# Mutational analysis of an antibody Fv designed against SpoVG

The target is the bacterial septation protein SpoVG. The site consists mainly of β-strands and adjoining loops, where basic side chains lie among aromatic and aliphatic ones.

Target sequence: MRPKAKKQQQNQERKEVSKMFEVSRIHRIEGNDTLKAFVDIKVADCVLIKGLRVMATKDDTLFVAMPSQKAEDGKYYPTVKPLSKEANQELQDAVLAAYNE

Starting Fv: VH: QVQLQQSGPRLVRPSQTLSLTCAISGDSVSSSTSSWSWIRQSPSRGLEWLGRTFYYGQLYNDYAVSVKSRITVNPDTSRNQFTLQLNSVTPEDTALYYCARSKGTGTYPIESDFDYWGQGTLVTVSS VL: QSALTQPASVSGSPGQSITISCTGTSSKVKISENVNWYQQHPDKAPKVLLYEVSQRPSGVSSRFSGSKSGNTASLTISGLQAEDQADYHCSSDLRTGKIVFGGGTKLTVL

Folding the sequences together gives this model.
Amino acid sequence: MRPKAKKQQQNQERKEVSKMFEVSRIHRIEGNDTLKAFVDIKVADCVLIKGLRVMATKDDTLFVAMPSQKAEDGKYYPTVKPLSKEANQELQDAVLAAYNE
Amino acid sequence: QVQLQQSGPRLVRPSQTLSLTCAISGDSVSSSTSSWSWIRQSPSRGLEWLGRTFYYGQLYNDYAVSVKSRITVNPDTSRNQFTLQLNSVTPEDTALYYCARSKGTGTYPIESDFDYWGQGTLVTVSS
Amino acid sequence: QSALTQPASVSGSPGQSITISCTGTSSKVKISENVNWYQQHPDKAPKVLLYEVSQRPSGVSSRFSGSKSGNTASLTISGLQAEDQADYHCSSDLRTGKIVFGGGTKLTVL
Repeated sequence: MRPKAKKQQQNQERKEVSKMFEVSRIHRIEGNDTLKAFVDIKVADCVLIKGLRVMATKDDTLFVAMPSQKAEDGKYYPTVKPLSKEANQELQDAVLAAYNE
Repeated sequence: QVQLQQSGPRLVRPSQTLSLTCAISGDSVSSSTSSWSWIRQSPSRGLEWLGRTFYYGQLYNDYAVSVKSRITVNPDTSRNQFTLQLNSVTPEDTALYYCARSKGTGTYPIESDFDYWGQGTLVTVSS
Repeated sequence: QSALTQPASVSGSPGQSITISCTGTSSKVKISENVNWYQQHPDKAPKVLLYEVSQRPSGVSSRFSGSKSGNTASLTISGLQAEDQADYHCSSDLRTGKIVFGGGTKLTVL
């Protein structure tokens, strides 16, 4: 087993994913218990994704919701999906760090 | 074709409330892909965005810091219109007032460009 | 003072190109990719010419073009015509979603 090499690879991958997501705009929403902000992000400095949301649970725990579009059934469905748990975590971390600044 | 038609008084006394109405045709004030703003223009300050109202699952408002304590923007879905209410006016609130639409997408109702404007209402605040 | 600086006036002759700048007033006032330009003739409401830096709405002449470099956006009008004489306003959401306008630029066509 090579635990030292695996940790270096994991740190490298997190660093690369972290640089992949950059917050472009934060539009804060005041006076709302649930929706705290709309956020736009740049992905790999070449794609702008608009309309992510910083949301709060009943316990005031913050999380990032993906952009959603209203379908013909009247319900909202996400249009963006991180392809791994690691990518999602780095996206969450990048957006929430910028939101809390 | 979207049209915005403004109405309201053109003379308001200091300390009173300025109220204007913007009637919408060709779109809905409750559209989840549009947001509805008030903008004013004066020689001393130029164009100044005051605030907006929009629906995204529920009703939201967003106001400029300079007027936040005095402003209310309300939609009226039954009449397909939205109103400006600016309290405690002074002569510095004398301006040409516009309503305007910003068209978003299905995933994001808040864009920053205004594609349709009302005709403008010159409001004078004077004794 | 506006958070966005525009020249107060610019002038040009028919057929020439002119450029109007729009700059955040400090390193802390950063313009976004949501820079818009409006043309306003006397006694008329502003009309959007460009949105998102360089995008033209349907019906706007290709003589109007836009760009952004660093904290400065630019509107370029090529093939200047007499009807281009108007006021020009930029706007940005300054990366916050709240809208600010530049002070405006009066274009005179000589």

None of these binders has been made or assayed; all structures and binding effects are computed. Numbering is sequential along each chain. Binder residues are labelled heavy or light, and unlabelled residues belong to SpoVG. Each trial modifies the incumbent, the best design so far, and its mutations are carried forward only where stated.

## Trial 1

Heavy S32R with heavy Y60P is expected to leave affinity about the same. In CDR-H2, heavy Tyr60 rests against Ile29 and Asn32, whereas proline reaches only Ile29. Neighbouring heavy Leu59 gains contact with Ile29 and Phe38, possibly offsetting lost hydrogen bonds to His27 and Lys50. Heavy position 32 makes no stable contact in either form.

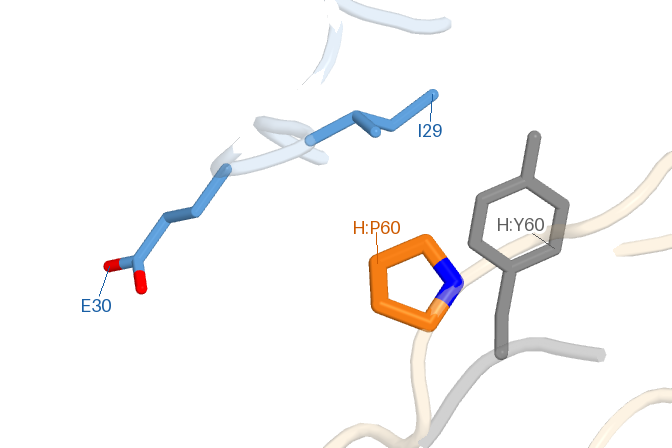
Heavy Y60P near Ile29 and Glu30, with the old binder overlaid on the new pose (old side chain gray, new orange, target residues blue). The close-ups each come from a single predicted structure, whose polar contacts are dashed; the description keeps to bonds found in a majority of the models.

## Trial 2

The prediction is that heavy Y108N with light D93S weakens binding. Heavy Tyr108, in CDR-H3, hydrogen-bonds to Arg25 and lies against Arg25, Phe38, Lys50 and Gly51; the smaller asparagine retains only Phe38 and Gly51. In CDR-L3, serine cannot reproduce the salt bridge from light Asp93 to Arg25. Either loss could be responsible.

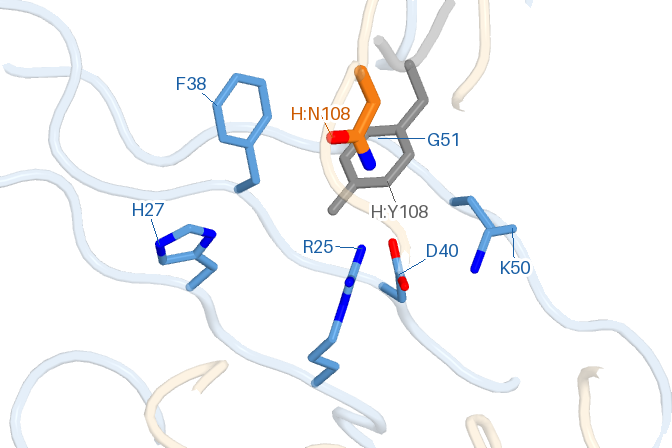
Heavy Y108N with Arg25, Phe38, Lys50 and Gly51.

## Trial 3

The heavy P109Q and light G97E substitutions reduce predicted affinity. Heavy position 109 exchanges a marginal contact with Phe38 for one with Lys50, and light position 97 no longer grazes Arg25 and His27. The pose shifts, separating heavy Tyr108 from Arg25. Replacing proline and glycine may alter the shapes of CDR-H3 and CDR-L3.

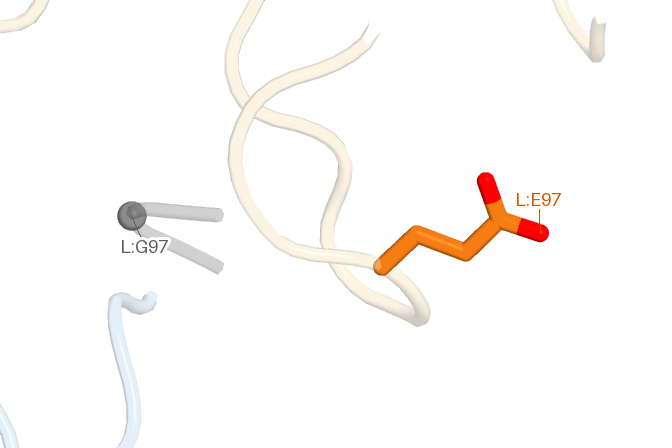
Light G97E, with the old binder overlaid on the new pose.

## Trial 4

Heavy Y60W with heavy G106D is expected to lower affinity. Tryptophan meets Ile29 and Asn32 as tyrosine does, and the aspartate in CDR-H3 loses only glycine's faint contact with Ser68. These small differences do not explain the result.

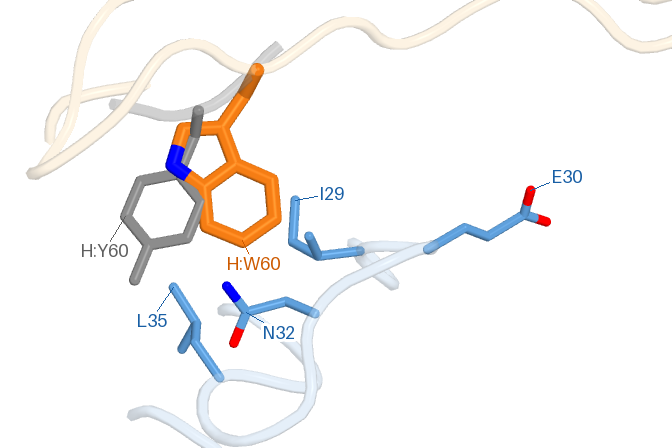
Heavy Y60W with Ile29, Glu30, Asn32 and Leu35.

## Trial 5

Modelling suggests that light N34D with light G97M leaves binding essentially unchanged. In CDR-L1, light position 34 trades a hydrogen bond to Lys50 for a salt bridge with Arg25, while the methionine finds no stable partner. New hydrogen bonds to Ser24 may balance the loss of the backbone bond between light Arg95 and Ile26.

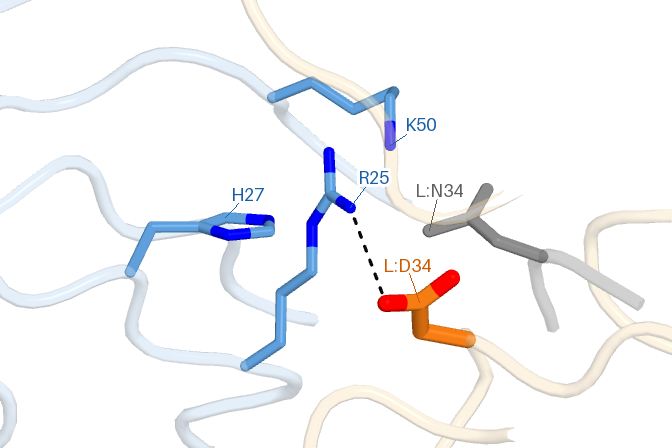
Light N34D with Arg25, His27 and Lys50.

## Trial 6

The heavy G106D, light D93V and light T96N substitutions reduce computed affinity. Valine still touches Arg25 but cannot pair with its charge, and light Asn34 releases Lys50. Heavy Asp106 has no lasting contact, and light position 96 remains peripheral, near Ile26 and Arg28. The lost salt bridge is a plausible cause, but is not isolated here.

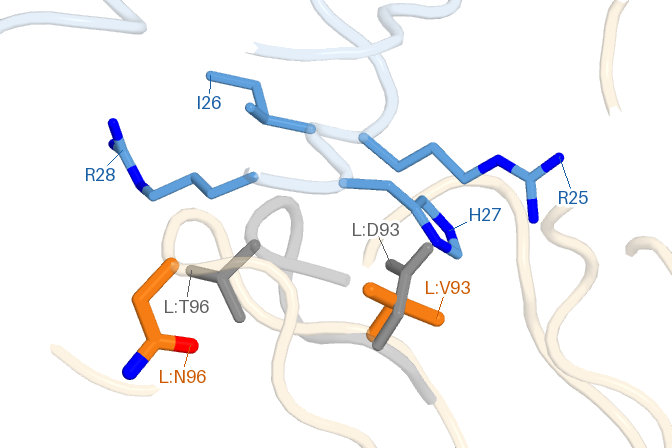
Light D93V and T96N near Arg25 to Arg28, with the old binder overlaid on the new pose.

## Trial 7

Heavy F54Y is expected to leave affinity roughly intact. The CDR-H2 phenylalanine skims Ile29 and Phe38, whereas tyrosine settles against His27. Its added hydroxyl forms no hydrogen bond with the target in this model, consistent with a neutral exchange.

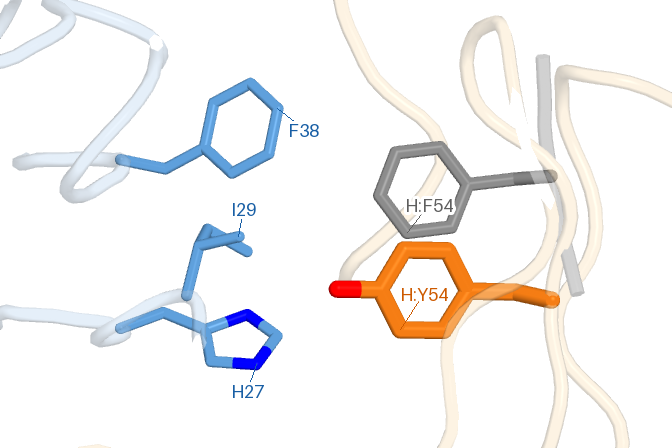
Heavy F54Y with His27, Ile29 and Phe38.

## Trial 8

The prediction is that heavy Y56F, heavy Y108F and light R95K together weaken binding. Without the hydroxyl, heavy position 108 loses its hydrogen bond to Arg25, along with packing against Arg25 and Lys50. Heavy Phe56 keeps Phe38 but exchanges Arg53 for Leu35, and light Lys95 preserves the backbone bond to Ile26. The resemblance to trial 2 suggests, without proving, that heavy position 108 needs both ring and hydroxyl.

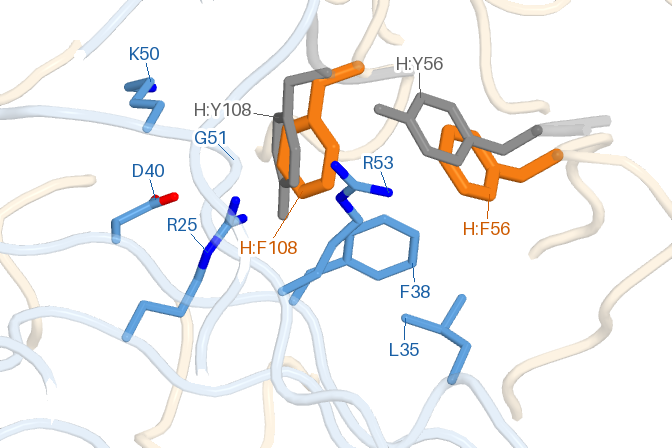
Heavy Y108F and Y56F with Arg25, Leu35, Phe38, Lys50 and Arg53.

## Trial 9

The light D93V substitution reduces predicted affinity. The aspartate's salt bridge with Arg25 disappears, and valine makes no persistent contact. Hydrogen bonds from light Asn34 to Lys50 and light Arg95 to Ile26 are also lost. Heavy Glu111 now pairs with Arg25, apparently without compensating fully.

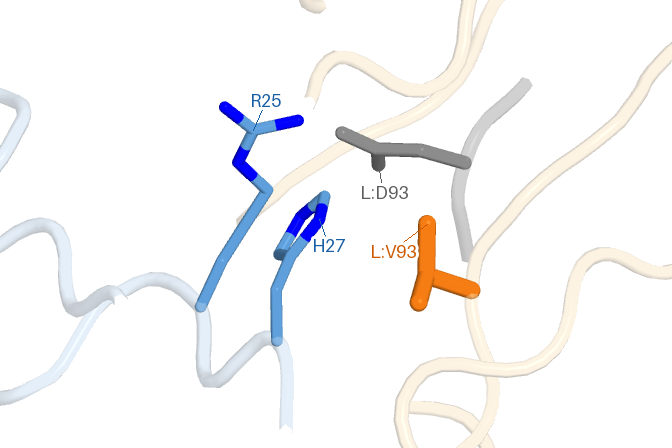
Light D93V with Arg25 and His27.

## Trial 10

Heavy G106D, light S32G and light T96N together are expected to raise affinity, and this design becomes the incumbent. Heavy Asp106 only brushes Lys70 and Tyr76, light Asn96 grazes Ile26 and His27, and light position 32 still lacks a stable contact.

The gains lie elsewhere: heavy Gln58 hydrogen-bonds to the Gly31 backbone, heavy Thr107 meets Tyr76, and light Arg95 pairs with Glu101, although light Asn34 releases Lys50. The benefit is probably indirect, through loop positioning, and cannot be assigned to one mutation.

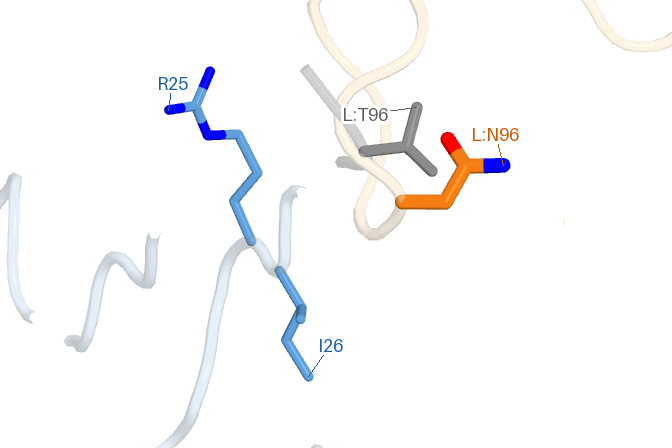
Light T96N with Arg25 and Ile26.

## Trial 11

Modelling suggests that heavy Y108Q, heavy P109F and light R95M weaken binding. In the incumbent, heavy Tyr108 hydrogen-bonds to Arg25 and Asp40 and covers Phe38, Lys50 and Gly51; glutamine scarcely reaches Gly51. Heavy Phe109, though larger than proline, makes less contact with Phe38. Light Met95 keeps the main-chain bond to Ile26 but lacks arginine's bonds to Glu101 and the Val23 backbone. Any of these losses may contribute.

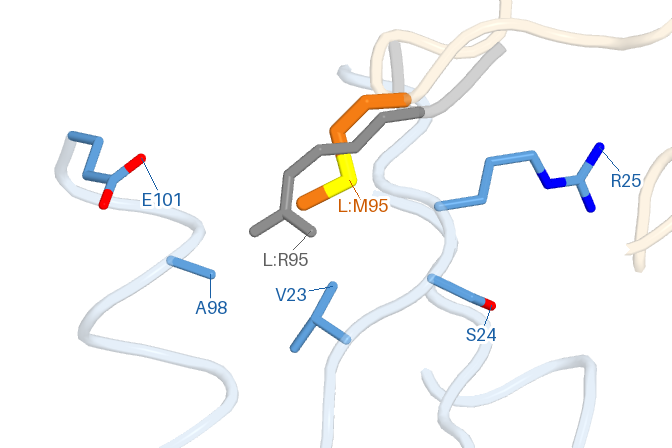
Light R95M with Val23, Ser24, Arg25, Ala98 and Glu101.

## Trial 12

The light D93V substitution sharply reduces predicted affinity. Valine stays against Arg25 without the salt bridge. The contacts of heavy Gln58 with Gly31 and heavy Thr107 with Tyr76, both acquired in trial 10, also disappear, suggesting that the disturbance spreads across the interface.

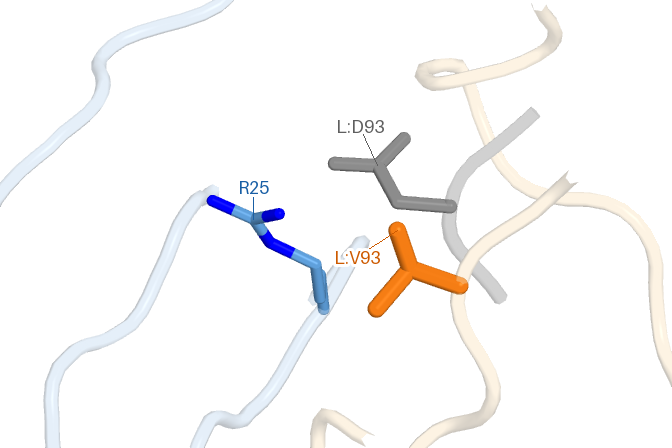
Light D93V beside Arg25.

## Trial 13

Heavy R52L, F54N and D106I together are expected to lower affinity greatly. The original residues make glancing contacts, respectively with His27, with Ile29 and Phe38, and with Lys70 and Tyr76; none of the replacements holds a contact. CDR-H2 also loses hydrogen bonds to Gly31 and Asn32, and heavy Thr107 leaves Tyr76. One or more of the mutated positions may therefore support neighbouring contact residues.

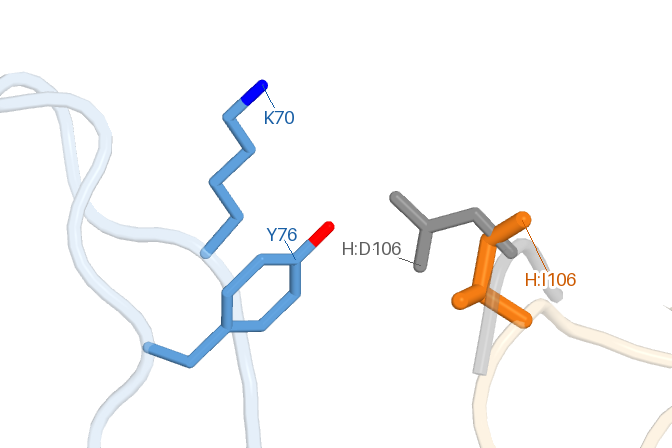
Heavy D106I with Lys70 and Tyr76.

## Trial 14

The prediction is that heavy F54Y with light K28E strengthens binding, and both mutations enter the incumbent. Heavy Tyr54 replaces faint contacts at Ile29 and Phe38 with a hydrogen bond to His27, and the heavy Thr107 backbone bonds to Arg53. Light position 28 has no stable contact before or after, although glutamate may suit the basic site at long range. Because heavy F54Y alone is neutral in trial 7, the gain may depend on light Glu28 or the trial 10 mutations.

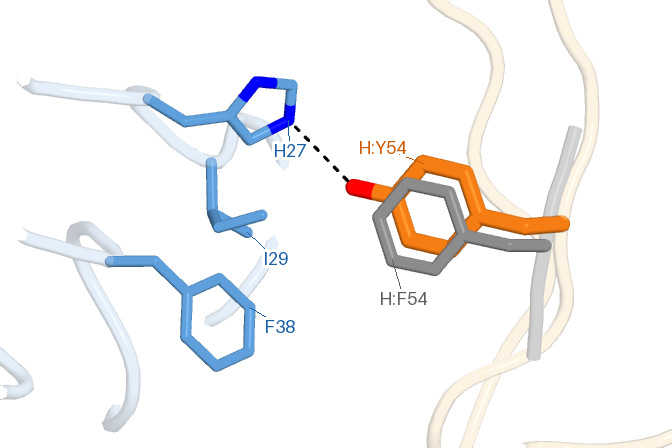
Heavy F54Y beside His27, Ile29 and Phe38.

## Trial 15

The heavy Y108G substitution reduces computed affinity. Deleting the side chain removes its hydrogen bonds to Arg25 and Asp40 and its packing against Phe38, Lys50 and Gly51. Adjacent heavy Thr107 also loses its hold on Ser68 and Tyr76. This single mutation isolates the value of the tyrosine, which probably both anchors and orders CDR-H3.

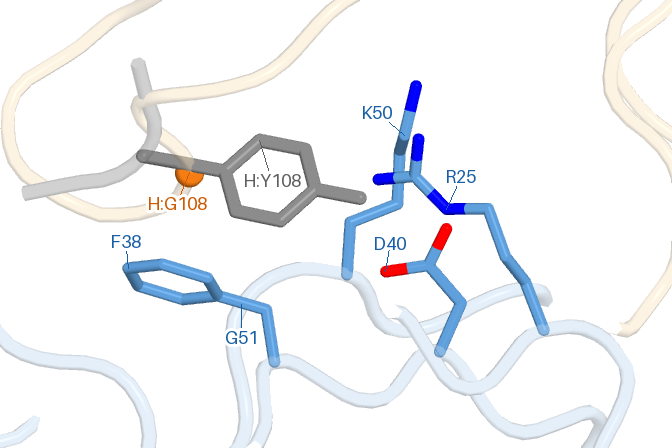
Heavy Y108G with Arg25, Phe38, Asp40, Lys50 and Gly51.

## Trial 16

Heavy R52Y, Q58L and D106S together are expected to lower affinity. Heavy Tyr52 gains packing and a hydrogen bond at His27. However, leucine cannot reproduce glutamine's bond to the Gly31 backbone, and serine loses the bond that heavy Asp106 makes to Tyr76 in the incumbent. Hydrogen bonds to Arg53 vanish too, and the losses appear to outweigh the gain.

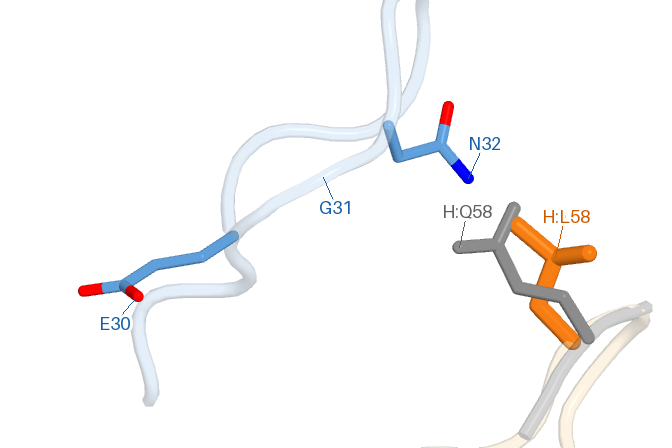
Heavy Q58L with Glu30, Gly31 and Asn32.

## Trial 17

Modelling suggests that light D93V strengthens binding, and the mutation is retained. In this incumbent, light Asp93 pairs with Arg25 but also lies near the like-charged Asp40. Valine gives up the salt bridge, removes that repulsion and remains against Arg25, while heavy Ile110 gains packing on Arg25 and heavy Tyr54 on His27.

The same mutation is unfavorable in trials 9 and 12, where the close approach to Asp40 is not seen. The trial 14 mutations may have adjusted the interface so that the charge costs more than it provides.

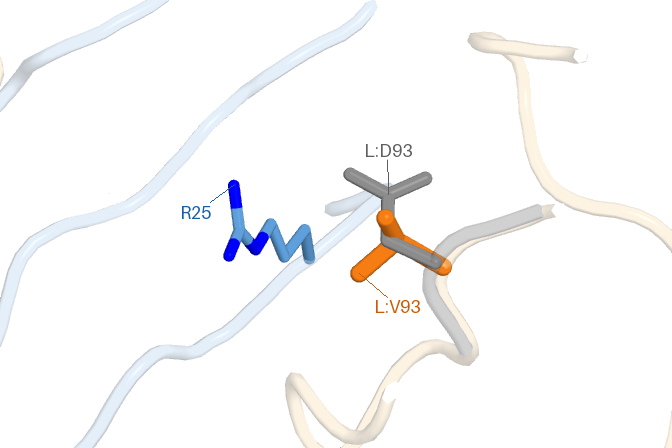
Light D93V next to Arg25.

## Final design

The trial 17 design is the best overall, with a confidently modelled interface and far better predicted binding than the start. It carries heavy F54Y and G106D, and light K28E, S32G, D93V and T96N.

Final Fv: VH: QVQLQQSGPRLVRPSQTLSLTCAISGDSVSSSTSSWSWIRQSPSRGLEWLGRTYYYGQLYNDYAVSVKSRITVNPDTSRNQFTLQLNSVTPEDTALYYCARSKGTDTYPIESDFDYWGQGTLVTVSS VL: QSALTQPASVSGSPGQSITISCTGTSSEVKIGENVNWYQQHPDKAPKVLLYEVSQRPSGVSSRFSGSKSGNTASLTISGLQAEDQADYHCSSVLRNGKIVFGGGTKLTVL

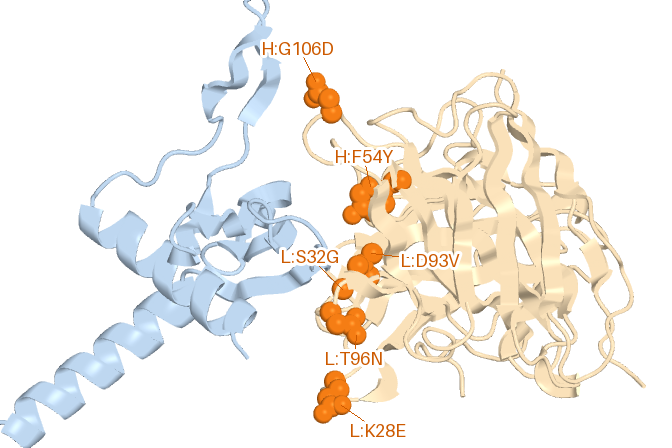
The final complex, with SpoVG pale blue, the binder pale orange and side chains that differ from the start as orange spheres.

## What the predictions favor

The predictions favor tyrosine at heavy 108, with its ring against Lys50 and Gly51 and its hydroxyl available to Arg25 and Asp40. Beside it, nonpolar heavy Pro109 and Ile110 cover Phe38, and heavy Thr107 engages Arg53, Ser68 and Tyr76. In CDR-H2, the favored design uses hydrogen-bonding side chains: heavy Tyr54, Tyr56, Gln58 and Tyr60 meet His27, Arg53, Gly31 and Asn32, respectively.

Complementary charges surround this core. Heavy Glu111 and light Glu52 pair with Lys50, light Glu33 with Lys42, and heavy Lys68 with Glu30. Light Arg95 pairs with Glu101 while its backbone bonds to Ile26. Light position 93 depends on context: aspartate is preferred for its bridge to Arg25, but valine is preferred once the acid lies close to Asp40.

The predictions argue against replacing heavy Tyr108. On the weaker evidence of combined mutations, they also disfavor removing polar groups at heavy 58 or light 95, or treating peripheral loop residues such as heavy 52, 54, 106 and 109 as freely exchangeable.